A tryptophan on one of the target's strands is the landmark of this site, which also takes in nearby loops and helices bearing both nonpolar and charged side chains. The target is an SRPBCC family protein from Nocardiopsaceae, or possibly one domain of it.

Target sequence: MPTSNPITVEVESRIEAAPERVWELASDITVPARFSGELQRVEWNDGATQPHVGARFTGHNSNPRIGEWSTTSEVVEVAAPHSFVWQVLGPEEPVATWRFDLVPESLETTLLRHRVRTGPGHTPLDEFIANNPEKKDKALRAREEALRTNMRATVDGIREVCEGEAPFRR

Starting design, an 83-residue minibinder: SDDDENEEKQERKLKQLKKAIKRLKKLSKELGFELYLNLMPKEGDMQLWVKLPDSISEEDRKEIKEIMNKIIQLFYEVFVLPN

Structure prediction before any mutation:
């Protein structure tokens, strides 16, 4: 019997930029790689060039201790400039649903929300917990803390780009 | 010291993890099954699944599941819940 251990994390940032500007960054699947030490590149699959429902994209990651790996996701909602939702694919069911939501507060101020909910697909974390039930709370807390840290870095990074016009580095 | 012993233990676990991954990938090629493996150490998470054809023997199926469980255990011990 598979046991589900869903985690939900949400972060937000108030950004002094118009919703359309924030949308350009939040809907750009390459932007998170700018703030990650592991995610090296992200590309659309199968000829897609812009987000649309059903489009898939692949993130390519590298870590000196582990090597290289990839993830595949599918876009499930695009309502510009308000929401961008995607799911990380699993073998039978998605293993996570990610989203950005943009709430205009004025013409030049946007509240950017970023949320994840894990599951419903069965995951290695679920398997680990099933095999180590005494470590359940620690494992879930560790996963939640890692998610929150990475999500905070993403929304803060987007805010810094929108507010600071940081120059490009190649 | 205690820090040095932990580093050696963690390095041994990392070597075991890499060996188990290499073995699973080799079995995937030899037995012709689909393998999807993604380690996300900074996120404290991983993805691992296989799609085994019905023709896979019970002995091979058991070995594959044992290797998968070993990979999961070692990943969490090294990257998520180190002692």
């Amino acid at each position: 019997m598979p046991t589900s251990n869903p985690i939900t994390v949400e972060v937000e940032s108030r950004i002094e930029a118009a919703p359309e500007r924030v949308w350009e960054l939040a809907s750009d699947i390459t932007v998170p790689a700018r703030f990650s030490g592991e995610l090296q590149r992200v590309e659309w699959n199968d000829g897609a060039t812009q987000p649309h429902v059903g489009a898939r994209f692949t993130g390519h990651n590298s870590n000196p201790r582990i090597g290289e790996w990839s993830t595949t996701s599918e876009v499930v909602e695009v309502a510009a400039p308000h929401s961008f939702v995607w799911q990380v694919l699993g073998p039978e069911e998605p293993v996570a649903t990610w989203r950005f939501d943009l709430v205009p507060e004025s013409l030049e101020t946007t509240l950017l929300r970023h949320r994840v909910r894990t599951g419903p697909g069965h995951t290695p974390l679920d398997e680990f917990i099933a095999n180590n039930p005494e470590k359940k709370d620690k494992a879930l807390r560790a996963r939640e803390e890692a998610l929150r840290t990475n999500m905070r870095a993403t929304v803060d990074g987007i805010r810094e780009v929108c507010e600071g016009e940081a120059p490009f580095r190649r | 010291s205690d820090d040095d012993e932990n580093e050696e233990k963690q390095e041994r676990k990392l070597k075991q993890l890499k060996k188990a991954i290499k073995r699973l990938k080799k079995l995937s090629k030899e037995l012709g099954f689909e393998l999807y493996l993604n380690l996300m150490p900074k996120e404290g998470d991983m993805q691992l699944w296989v799609k085994l054809p019905d023709s896979i023997s019970e002995e091979d199926r058991k070995e594959i599941k044992e290797i998968m469980n070993k990979i999961i255990q070692l990943f969490y011990e090294v990257f998520v819940l180190p002692n």

All structures here are computed, and every effect is judged from interface scores, not from experiment. Each variant is made from and compared with the working design, the best one so far.

## Variant 1: N38Q+W49Y

Asn38, on the binder's first strand, hydrogen-bonds to target Trp69 and rests against it and Thr71. Trp49, on the second strand, lies against target Pro91. With both substituted, the score is essentially unchanged, so the starting design stays. Gln38 bonds to the backbone of target Ser70 instead, and Tyr49 still covers Pro91, which suggests an even exchange of contacts.

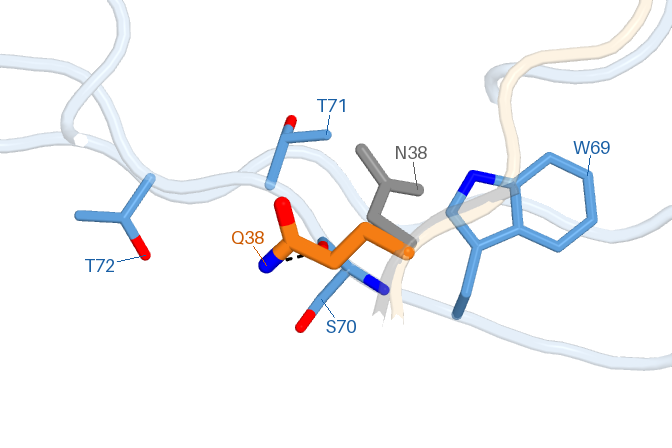
N38Q beside target Trp69, Ser70 and Thr71, with the old side chain gray, the new one orange and target residues blue. The close-ups each come from a single predicted structure, whose polar contacts are dashed; the text goes by what most predictions agree on, which may be fewer bonds.

## Variant 2: L48F

Leu48, on the binder's second strand, only grazes target Pro124. The variant scores about level and is set aside. Phenylalanine makes equally faint contact, so its extra bulk apparently adds little, although binder Tyr76 now reaches Pro124.

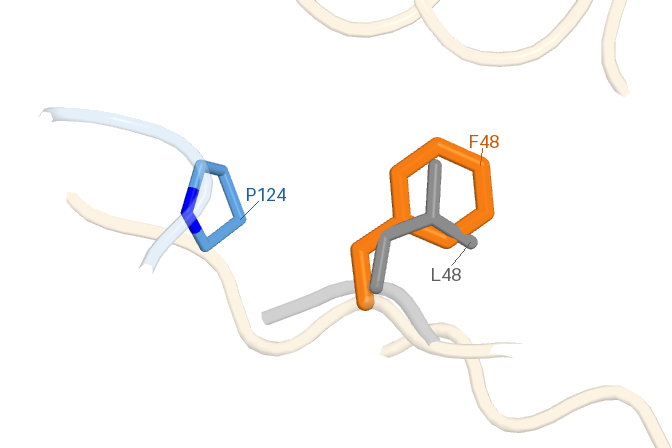
L48F beside target Pro124.

## Variant 3: N38E+D45M

These substitutions replace binder Asn38, the partner of target Trp69, and Asp45, which forms a salt bridge from the second strand to target Arg143. The pair is inferior by the score and is dropped. No reliable binding pose emerges. Losing the salt bridge or putting a charge near Trp69 could each be costly, but the two cannot be separated.

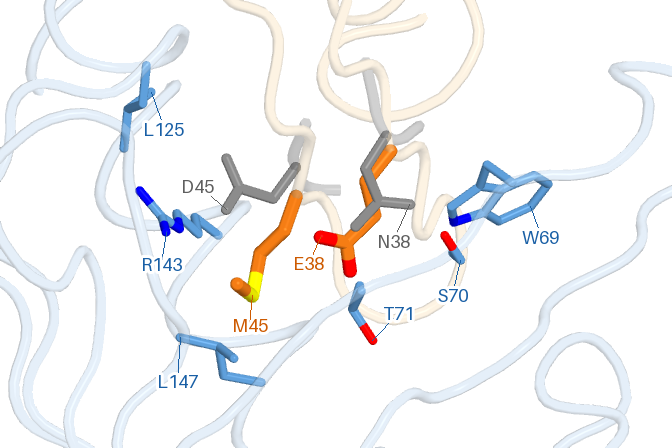
N38E+D45M with nearby target residues, including Trp69, Thr71 and Arg143.

## Variant 4: G44W+V78A

Gly44, on the binder's second strand, brushes target Arg143 and Ala146, while Val78, on its second helix, has no lasting target contact. By the score this variant is inferior, and it is discarded. Its placement is too uncertain to interpret. Tryptophan may crowd a space suited to glycine, or alanine may weaken the binder's own packing.

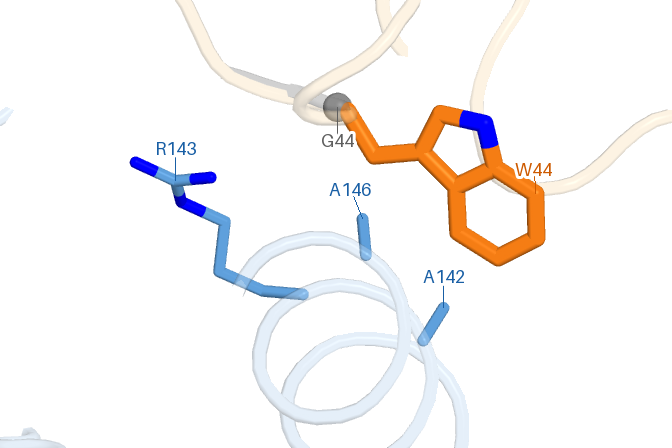
G44W beside target Ala142, Arg143 and Ala146.

## Variant 5: L39M+N69L

On the binder's first strand, Leu39 touches target Ile66 and makes a backbone hydrogen bond to target Trp69. The binder's own Asn69, on the second helix, skims target Glu127 and Asn131. The result is far superior by the score and becomes the working design.

Met39 lies against both Ile66 and Trp69, and its backbone bond moves to target Asn61. Leu69 settles against Glu127. Binder Leu37 gains contact with Trp69 as Asn38 and Pro41 lose it. Flexible methionine may suit this nonpolar patch, and leucine may cover the carbon stem of Glu127, but neither can be credited alone.

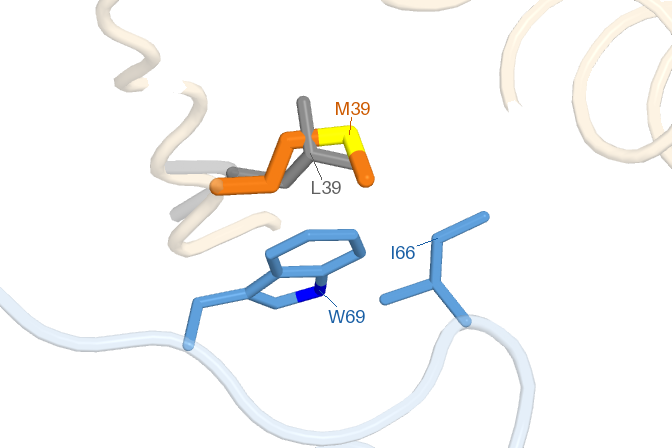
L39M beside target Ile66 and Trp69.

## Variant 6: L48W+L69Y

Binder Leu48 hardly reaches target Pro124, and the new Leu69 rests on target Glu127. Making both aromatic is far inferior by the score, so the leucines stay. Both rings contact those same partners, but binder Leu37 and Met39 stop packing against target Trp69 while Asn38 and Met40 start. The added bulk may disturb how the first strand sits.

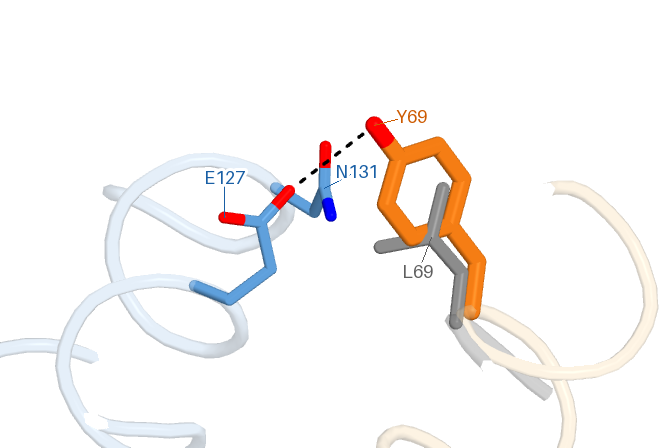
L69Y beside target Glu127 and Asn131.

## Variant 7: N38Q

In the working design, Asn38 bonds to the backbone of target Ser70 and touches Ser70 and Thr71. Lengthening it by one carbon proves far inferior by the score and is not kept. Gln38 lies against target Trp69 and Thr71 without that bond, and binder Tyr36, Leu37 and Pro41 each lose a contact. Glutamine was tolerated alongside W49Y in the starting design, so its length probably matters more in the rearranged interface.

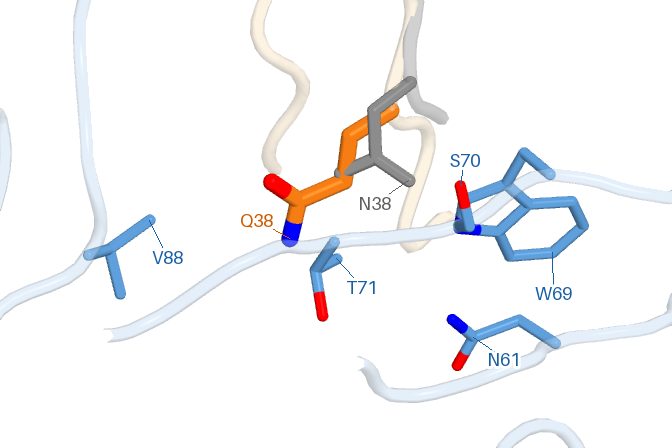
N38Q among target Asn61, Trp69, Ser70, Thr71 and Val88.

## Variant 8: N38A+K42A

Alanine replaces both binder Asn38, with its bond to target Ser70, and the loop residue Lys42, which touches target Glu38 and bonds to it through the backbone. This variant is superior by the score, and both substitutions carry forward.

Ala38 meets target Trp69, as do binder Met40 and Pro41, in place of Leu37 and Met39. Ala42 keeps the Glu38 contacts and adds a backbone bond to target Asn150. Lysine had no salt bridge to lose there, and smaller side chains may let the strand and loop sit closer, though their separate shares are unknown.

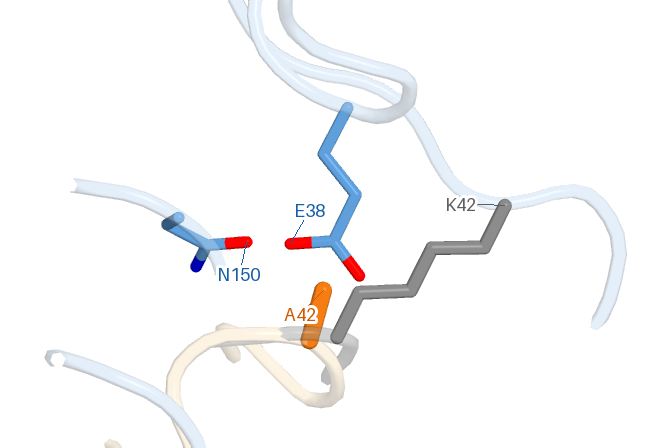
K42A beside target Glu38 and Asn150.

## Variant 9: M40D

Met40, on the binder's first strand, now leans on target Trp69. Aspartate leaves the score about where it was, and methionine stays. Asp40 still touches Trp69, but it brings a negative charge near target Glu38, and binder Pro41 loses its Trp69 contact. The contacts do not explain why this is tolerated.

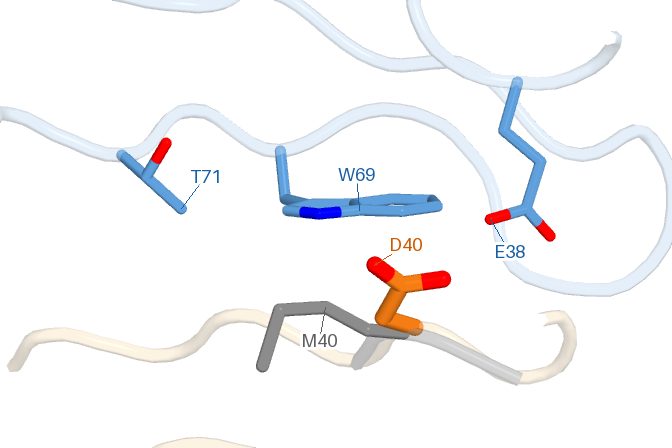
M40D beside target Glu38, Trp69 and Thr71.

## Variant 10: E43S+F79H

Glu43, in the binder's loop, makes a backbone bond to target Arg143, and Phe79, on the second helix, covers target Arg65 and Ile66. The variant roughly ties with the working design and is not adopted. Ser43 adds hydrogen bonds to target Glu38 and Asn150, whereas His79 only grazes Ile66. A polar gain may be cancelling a packing loss.

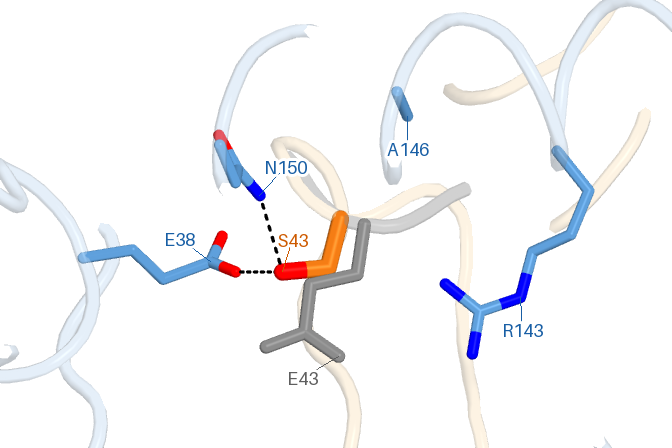
E43S among target Glu38, Arg143, Ala146 and Asn150.

## Variant 11: L48F

This substitution returns in the updated working design, where Leu48 still only skims target Pro124. The score is practically the same, and leucine remains. Phe48 again makes marginal contact, suggesting that a phenyl ring finds little to bury here.

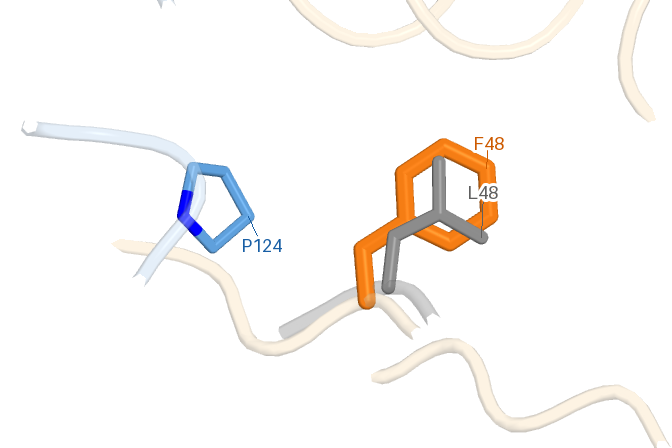
L48F next to target Pro124.

## Variant 12: M40V+W49I

Binder Met40 contacts target Trp69, and binder Trp49 contacts target Pro91. Substituting both gives a design far inferior by the score, which is dropped. Val40 scarcely reaches Trp69 or Glu38 of the target, while Ile49 still touches Pro91. Short, branched valine may miss a contact that even aspartate kept, or Pro91 may favor an aromatic face.

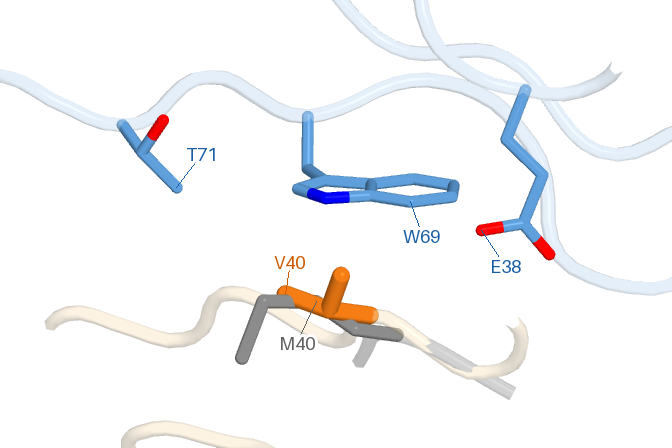
M40V beside target Glu38, Trp69 and Thr71.

## Variant 13: Q73E+Y76R

On the binder's second helix, Gln73 touches target Phe128 and hydrogen-bonds to Asn132. Its neighbor Tyr76 lies against target Pro124, Leu125 and Phe128 and bonds to the Leu125 backbone. By the score the variant is far inferior, and it is rejected. Neither new residue holds a steady contact, the binder shifts, and its Leu69 and Leu81 lose contacts too. Two charged side chains probably suit this largely nonpolar patch poorly.

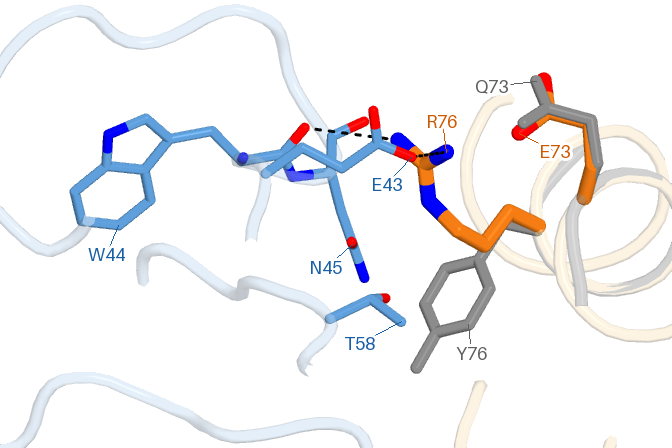
Q73E+Y76R, with the old binder laid onto the new pose and target Glu43, Trp44, Asn45 and Thr58 drawn.

## Variant 14: W49M+Q73Y

Here the binder exchanges Trp49, over target Pro91, and Gln73, the partner of target Phe128 and Asn132. The outcome is far inferior by the score, leaving the working design as it was. Met49 touches target Gly90 and Pro91, and Tyr73 touches Phe128 and Asn132 but lacks the hydrogen bond. Binder Glu77 gains a salt bridge to target Lys135 as Leu81 loses that partner. The lost bond or the missing ring at position 49 may outweigh these gains.

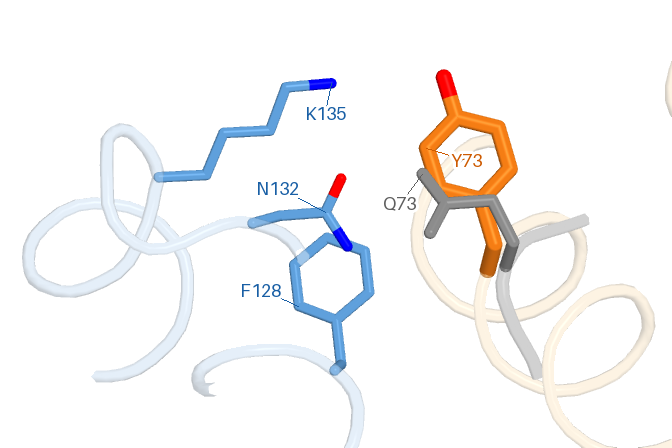
Q73Y beside target Phe128, Asn132 and Lys135.

## Variant 15: Y36H

Tyr36, on the binder's first strand, hydrogen-bonds to the backbone of target Ser70. Histidine is superior by the score and enters the working design. His36 only brushes Ser70, but binder Leu37 and Met39 return to target Trp69, replacing Ala38, Met40 and Pro41, and Met40 reaches target Asn61. Giving up the bond may free the strand to pack more favorably.

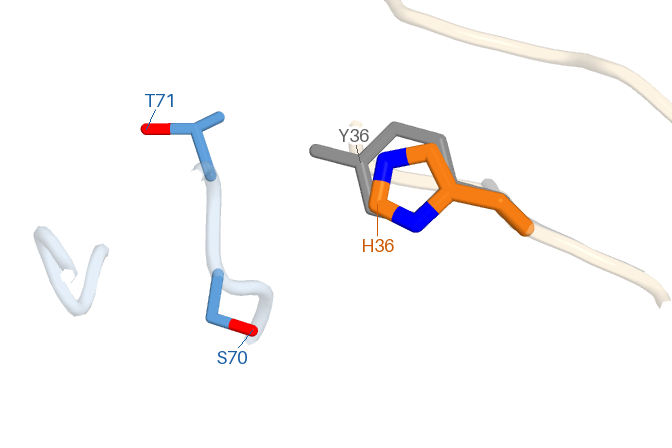
Y36H beside target Ser70 and Thr71.

## Variant 16: E11Q+K25F

On the binder's first helix, Glu11 lightly touches target Arg65, and Lys25 does the same to target Trp69. The score shows no real difference, so neither substitution is kept. Gln11 stays peripheral, and Phe25 now rests on Trp69. The contacts do not explain why that addition brings no gain.

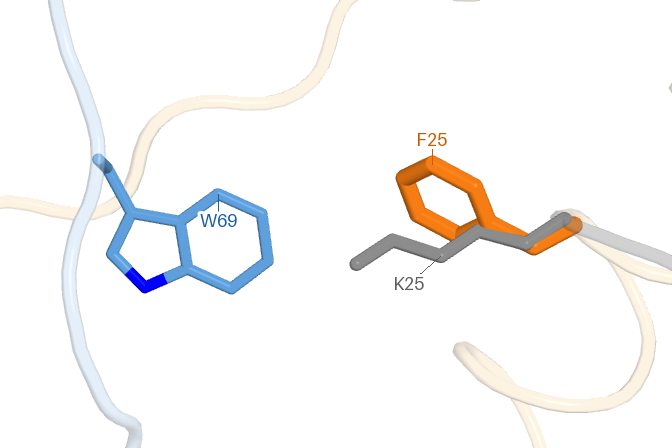
K25F beside target Trp69.

## The final design

The best design is variant 15, carrying Y36H+N38A+L39M+K42A+N69L. It is far superior to the start by the score, and its interface is predicted with confidence.

Final sequence: SDDDENEEKQERKLKQLKKAIKRLKKLSKELGFELHLAMMPAEGDMQLWVKLPDSISEEDRKEIKEIMLKIIQLFYEVFVLPN

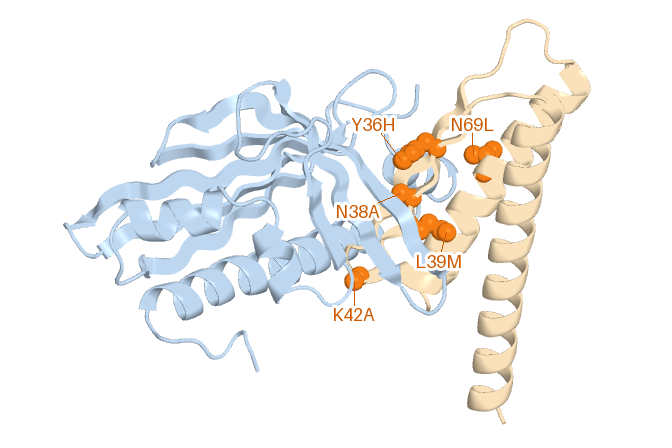
The whole final complex, with the target pale blue, the binder pale orange and side chains that differ from the start as orange spheres.

## What this target wants

The predictions favor nonpolar contact with two patches. Target Ile66 and Trp69 take the binder's first strand, with Leu37 and Met39 on the tryptophan, a small Ala38 between them and histidine preferred to tyrosine at position 36. The target helix around Phe128 takes binder Leu69, Ile72, Tyr76 and Leu81, with hydrogen bonds from Gln73 and Tyr76. Elsewhere, the favored design keeps backbone bonds from Ala42 and Glu43, an acidic Asp45 opposite target Arg143, and an aromatic residue at 49 over target Pro91.

The predictions disfavor glutamine at binder position 38 once Met39 and Leu69 are present. The other warnings apply to pairs: charges at 73 and 76, large rings at 48 and 69, N38E+D45M, G44W+V78A, and loss of the ring at 49 together with M40V or Q73Y. An added contact alone does not assure better predicted binding, so each substitution is best judged along with what its neighbors gain and lose.